The binder covered a patch of strands and loops on the DUF4178 domain-containing protein from Vagococcus, where exposed hydrophobic side chains and backbone groups lay among acidic and basic residues. A minibinder of 77 residues, it laid two helices across this surface.

Target sequence: MKQLFMKQLVSSGKDNYTIKDRRGKELYTVTLDDLEVGDFISISNCRKEPVLLVKQDEENELKKFVVYSDNQELIAVEFNDLTKECTAMSNELAIIGDLLEMTFDVMYGYRKVGKVRKRWVSSEDTYEMTIFESDRESEIIGLATVLGFAQYYKKIA

Starting binder: SVEAEIERLLALLSALRERTRADMRGYAAEMDRAERDGDEEDSRYYVQQGLANLVQARKEAAPLDAQLADALTRYRQ

Modelled complex:
Amino acid sequence: MKQLFMKQLVSSGKDNYTIKDRRGKELYTVTLDDLEVGDFISISNCRKEPVLLVKQDEENELKKFVVYSDNQELIAVEFNDLTKECTAMSNELAIIGDLLEMTFDVMYGYRKVGKVRKRWVSSEDTYEMTIFESDRESEIIGLATVLGFAQYYKKIA
Amino acid sequence: SVEAEIERLLALLSALRERTRADMRGYAAEMDRAERDGDEEDSRYYVQQGLANLVQARKEAAPLDAQLADALTRYRQ
Repeated sequence: MKQLFMKQLVSSGKDNYTIKDRRGKELYTVTLDDLEVGDFISISNCRKEPVLLVKQDEENELKKFVVYSDNQELIAVEFNDLTKECTAMSNELAIIGDLLEMTFDVMYGYRKVGKVRKRWVSSEDTYEMTIFESDRESEIIGLATVLGFAQYYKKIA
Repeated sequence: SVEAEIERLLALLSALRERTRADMRGYAAEMDRAERDGDEEDSRYYVQQGLANLVQARKEAAPLDAQLADALTRYRQ
């Protein structure tokens, strides 16, 4: 079991966020925005190597974020600007909980592979990611990052 | 009118989504409780309830989403 922490994204003009372990060690850097693709998210490891890429696609009232690892789609998130509904889509994983409240469990069949919760840490809201299976870490990080970004971007859009 | 149809569909989807989210928060809370208590039987039960609720919610939302998409297309013409 591994726990990762990311501060709630805020409208501060900051382009970089970090994902830390319980002791505060920075394990990933989340970079928002890229001029060539428009709005996308890059997630890099501590060696500054990109490990996940999130691309935004928009079609009518749907805003879709697709998480890639080595050009393979891992998971996608759709946000409907009209209904305010948020849906996660995966071939293997199901989500039980509330995506918009960042309170959900990630399931492979009947097996819980991870969960995301809001926590109050050091006088601010923090997203706690619990990873029960290490081979699912990328999907959980990608999902939590996209959901945090989507809520921030919804405020701006 | 198309506008009235859109408003009705949005209200129906909003109500469905709100009930679904409330149920799902409940299941997540019960799964957290079962985990704290070491109650594997309850944990499996609430996982099953959550997955079934997901399927049912998608089934109920699909025709409403389709009707909304069609109404929006007609409204924009």

Helix 1 ran from target L82 and T83, past I96 to D98, toward K112, K115 and R117. Helix 2 returned over target M107 and Y110 toward E61. All structures and binding effects here are model predictions, and experiments might show otherwise.

The first design, M24Q+D32E, changed two helix 1 residues: M24 lay against target I96 and G97, while D32 paired with target K115 and R117 near the like-charged D105. The result was a predicted loss relative to the start. No reliable pose emerged, and neither edit could be blamed alone.

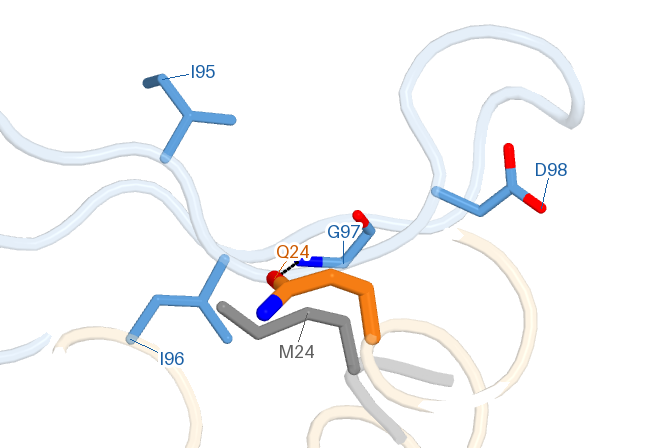
M24Q near target I96 and G97, with the old side chain gray, the new one orange and target residues blue. Each close-up shows one of several predicted models, with close polar atoms joined by dashes; the text follows the consensus of the predictions, so the two can differ.

A61K lengthened a helix 2 residue that had no lasting contact with the target. It was computed to be strongly unfavorable. The binder could not be placed with confidence, so the contacts offered no explanation.

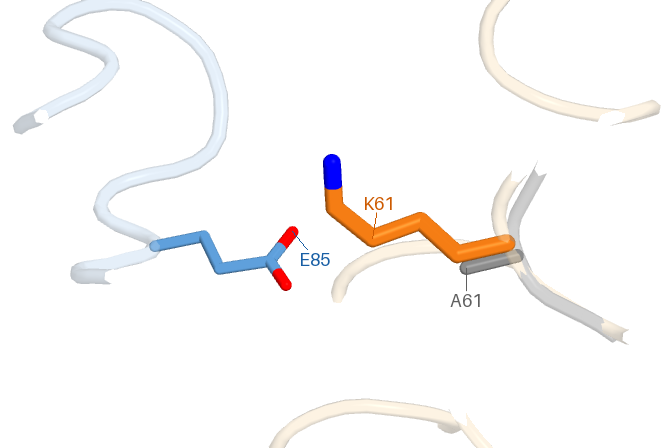
A61K beside target E85, overlaid on the earlier pose.

R17F replaced a helix 1 arginine that hydrogen-bonded to the backbone of target T83 and rested on K84 and E85. A large predicted loss followed. The pose was uncertain, though a wholly nonpolar ring may have suited this polar stretch poorly.

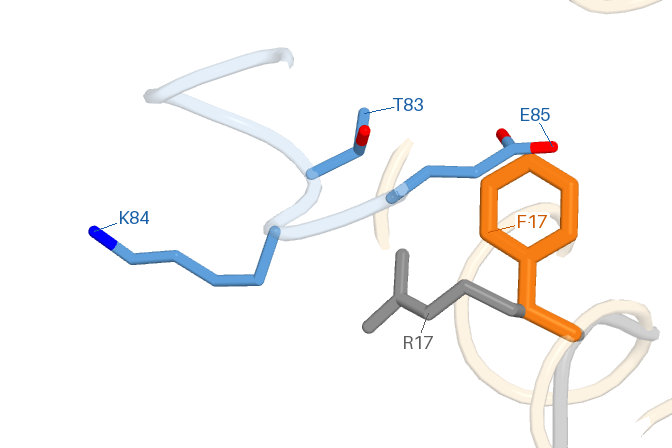
R17F near target T83, K84 and E85, overlaid on the earlier pose.

R17Y replaced the same arginine at target T83 to E85. This was a predicted gain and became the running best. Y17 lay against target T83 and E85 without the arginine's hydrogen bond, and binder L13 also reached T83. Since tyrosine differs from phenylalanine only by a hydroxyl, the site appeared to prefer a ring with some polarity.

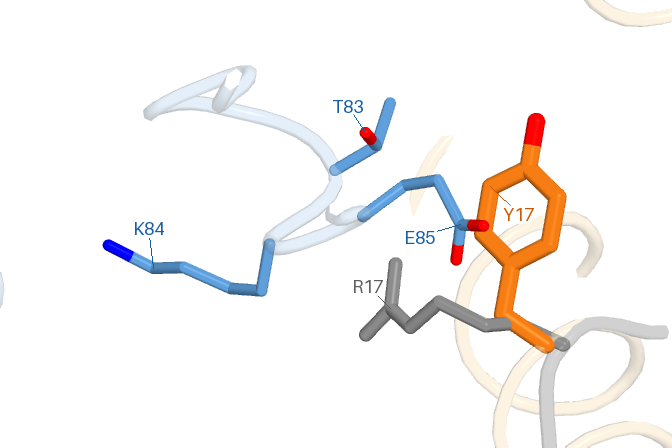
R17Y beside target T83, K84 and E85.

L10I+E35A altered both ends of helix 1, where L10 touched target L82 and E35 formed salt bridges with target K112 and K115. The pair was computed to be highly unfavorable. No dependable pose remained; removing the charge or branching the side chain nearer the backbone could each have contributed.

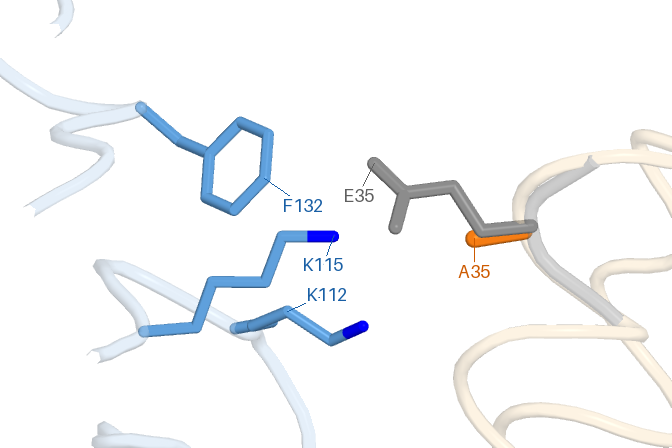
E35A near target K112 and K115, overlaid on the earlier pose.

M24L+E35P changed the methionine over target I96 and G97 along with that same glutamate. The design registered a predicted loss. Its placement was unresolved, but proline cannot form salt bridges and tends to disrupt helices, a plausible cost that could not be separated from the leucine's effect.

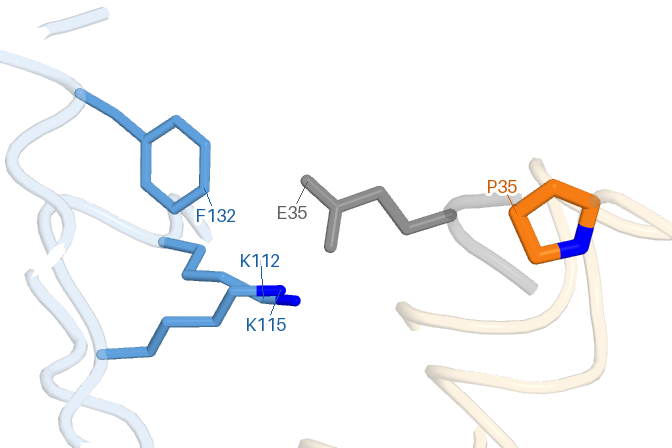
E35P near target K112 and K115, overlaid on the earlier pose.

M24Q+A61K revisited the methionine on target I96 and G97 and the alanine that lacked a steady partner. Together they gave a large predicted gain and joined Y17 in the running best. Q24 kept the packing and hydrogen-bonded to the backbone of target G97, while K61 paired with target E85. Binder S14 and Y17 gained hydrogen bonds to the target backbone at T83 and C86, respectively. Both edits had appeared in losing designs, so their value probably depended on context, perhaps on Y17 or on each other.

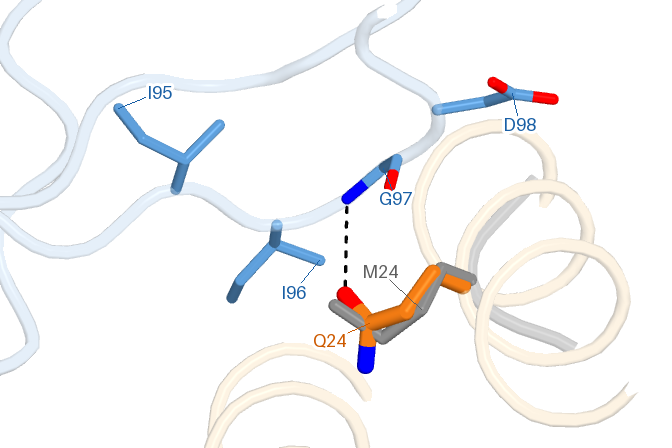
M24Q beside target I96 and G97.

L10V shortened the helix 1 leucine touching target L82. It was computed to be favorable and was carried forward. V10 met both L82 and T83 of the target, while binder L72 regained target L82 and binder R76 reached target N60. The smaller side chain may have let this end of both helices settle closer.

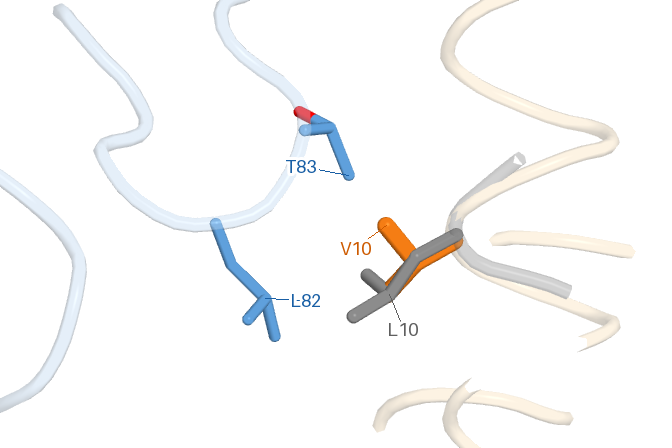
L10V beside target L82 and T83.

K61V exchanged the lysine paired with target E85 for a small hydrophobic residue. The predicted loss was large. V61 found no steady partner, and the bonds from binder S14 and Y17 to the target backbone disappeared, although binder R21 took up E85. The lysine's salt bridge thus seemed to help seat the neighboring helix too.

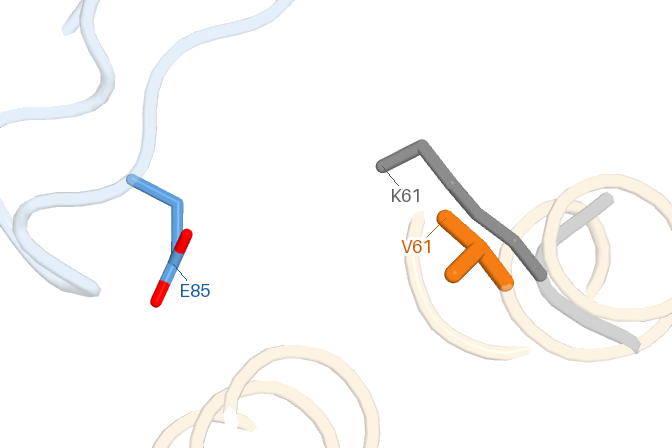
K61V near target E85.

In R25P+L72F, the helix 1 arginine had formed a salt bridge with target D98, and the helix 2 leucine had touched target L82. This combination was computed to be very unfavorable. F72 retained L82, but P25 only grazed D98. The missing charge pair and a proline within the helix were the likelier causes, though neither edit was tested alone.

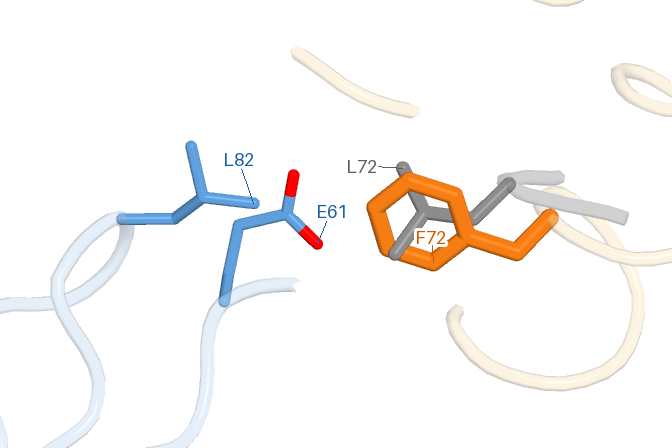
L72F near target E61 and L82.

Y17H+Q24D changed two residues bonded to the target backbone: Y17 at C86, amid K84, E85 and L100, and Q24 at G97, beside I96. A predicted loss resulted. H17 bonded to the backbone of target K84 and D24 to that of G97, but their packing narrowed to E85 and G97. Hydrogen bonds apparently did not make up for the shorter side chains' reduced coverage.

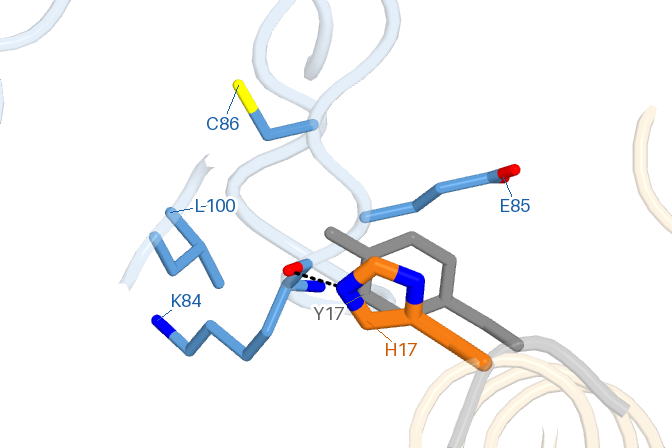
Y17H among target K84, E85, C86 and L100.

Q24Y+M31Y put rings in place of the glutamine at target I96 and G97 and the helix 1 methionine on target I96 and D105. It was computed to be unfavorable. The binder adopted a different pose, with Y24 on target A94, I96, M107 and Y110, and Y31 on target Y110 and R111. The rings may have been too bulky for the previous arrangement.

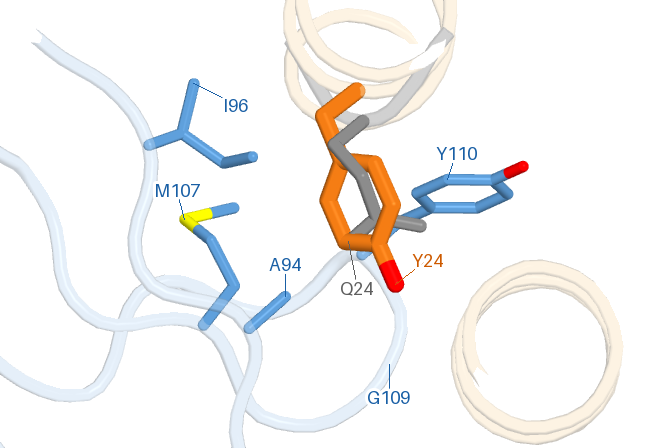
Q24Y near target A94, I96, M107 and Y110, with the old binder overlaid on the new pose.

Y17W enlarged the ring that touched target K84, E85 and L100 and bonded to C86. Predicted binding was essentially unchanged, and tyrosine stayed. W17 covered target K84 to C86 and bonded to the K84 backbone instead, again suggesting a site suited to a large ring with a hydrogen-bond donor.

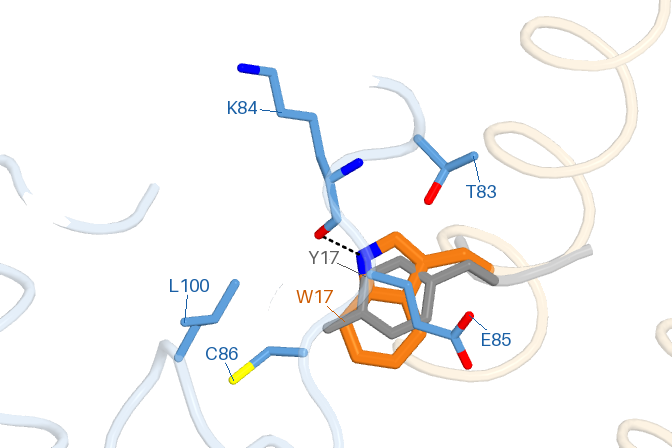
Y17W among target K84, E85, C86 and L100.

L51F replaced a helix 2 leucine resting on target I96 and Y110. The edit was computed to be about neutral and was not kept. F51 additionally reached target A94 and M107, so leucine perhaps already covered enough of this hydrophobic patch.

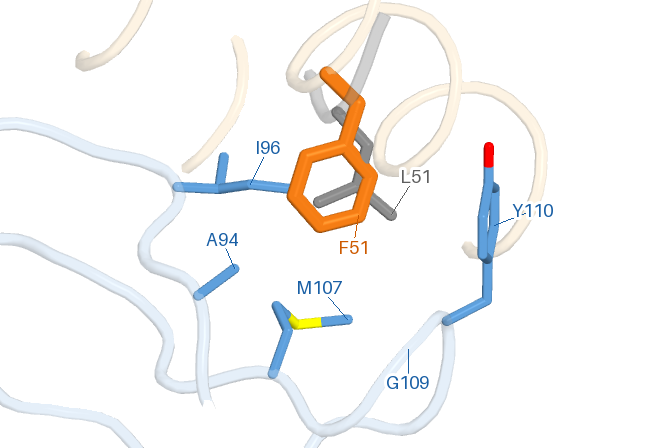
L51F near target A94, I96, M107 and Y110.

A28L+Q48G enlarged a helix 1 alanine that scarcely reached target G97 and R117, and removed a helix 2 side chain lying on target Y110. A predicted gain made this the running best. L28 contacted target G97, T103, F104, D105 and R117. G48 only brushed target Y110, which binder R44 now met, and binder D32 lost its bridge to target K115. Leucine filling unused space was a likely explanation, although its effect was not isolated.

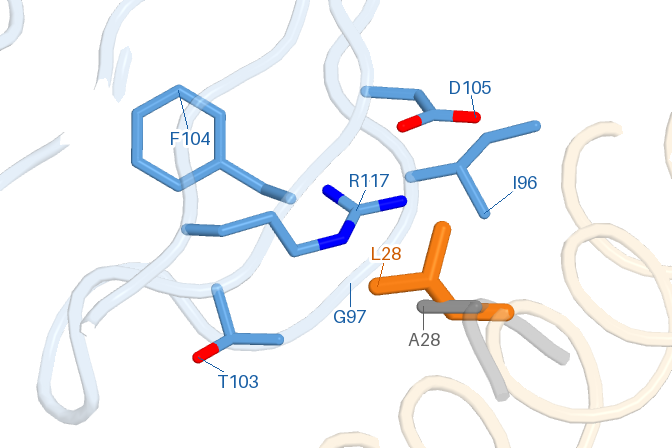
A28L among target G97, T103, F104, D105 and R117.

V10S+G50R changed the valine on target L82 and T83 and a helix 2 glycine at the fringe of target I96. The outcome was a large predicted loss. S10 kept only L82, while R50 bonded to the I96 backbone and paired with target D105. Binder Q24 lost its hydrogen bond, and L28 and M31 lost target G97 and I96, respectively. Arginine may have displaced useful contacts, and serine offered less hydrophobic surface.

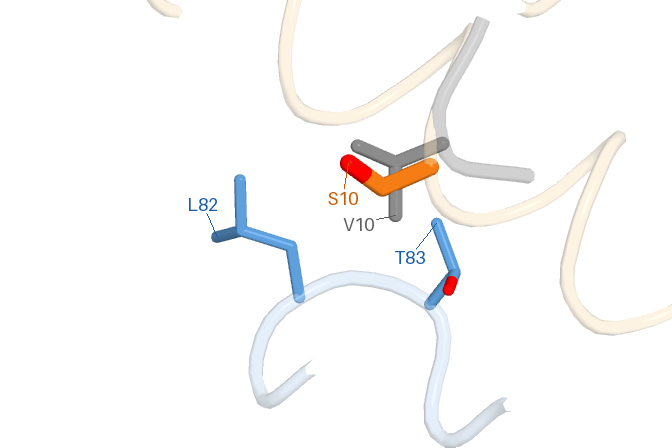
V10S beside target L82 and T83.

L28E+L51S replaced two leucines with polar residues, one amid target G97, T103 to D105 and R117, the other on target I96 and Y110. It was computed to be sharply unfavorable. No trustworthy pose was found, but lost hydrophobic packing and an added acid near target D105 were plausible reasons.

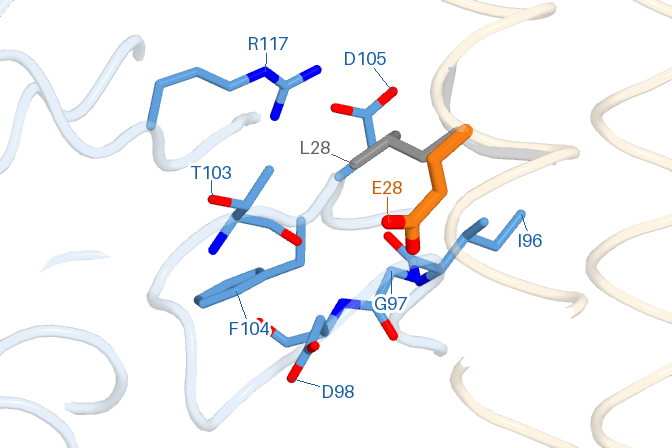
L28E near target G97, T103, D105 and R117, overlaid on the earlier pose.

R44W replaced the helix 2 arginine lying against target Y110. There was no appreciable predicted change, so arginine remained. W44 touched the same tyrosine, suggesting that either side chain supplied adequate surface.

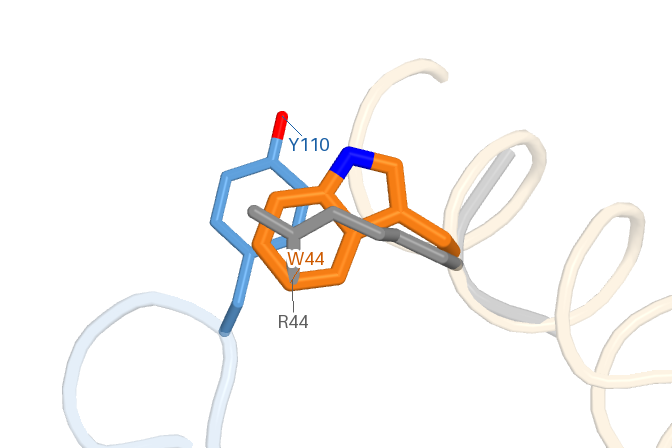
R44W beside target Y110.

The best design overall carried L10V+R17Y+M24Q+A28L+Q48G+A61K, with a confidently modelled interface and a large predicted gain over the start.

Final binder: SVEAEIERLVALLSALYERTRADQRGYLAEMDRAERDGDEEDSRYYVGQGLANLVQARKEKAPLDAQLADALTRYRQ

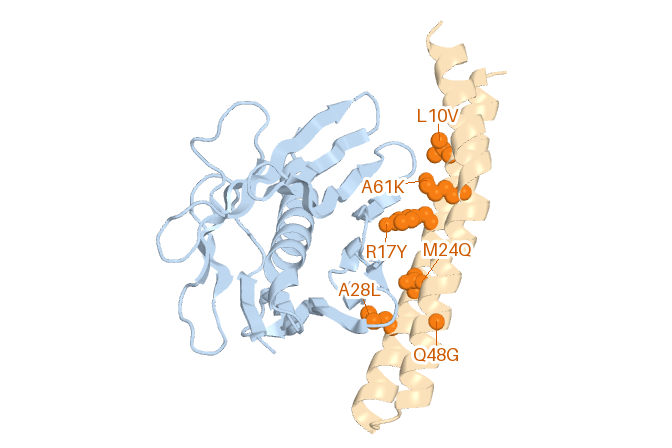
The final complex, with the target pale blue, the binder pale orange and side chains that differ from the start as orange spheres.

The predictions favored a binder that combined close packing with hydrogen bonds to the target backbone. On helix 1, that meant valine at 10 against target L82 and T83, tyrosine or tryptophan at 17 along target K84 to C86, glutamine at 24 by target G97, and leucine at 28 by target T103 to D105. The last two were supported only by paired edits. On helix 2, lysine at 61 opposite target E85 mattered greatly once Y17 and Q24 were present, while leucine or phenylalanine at 51 served on target I96 and Y110. The favored designs also kept binder R25 and E35 paired with target D98 and K112, respectively.

The predictions argued against phenylalanine at binder position 17 and valine at 61. With less certainty, since these edits came in pairs, they also disfavored prolines in helix 1, polar replacements at 10, 28 and 51, tyrosines at both 24 and 31, and arginine at 50.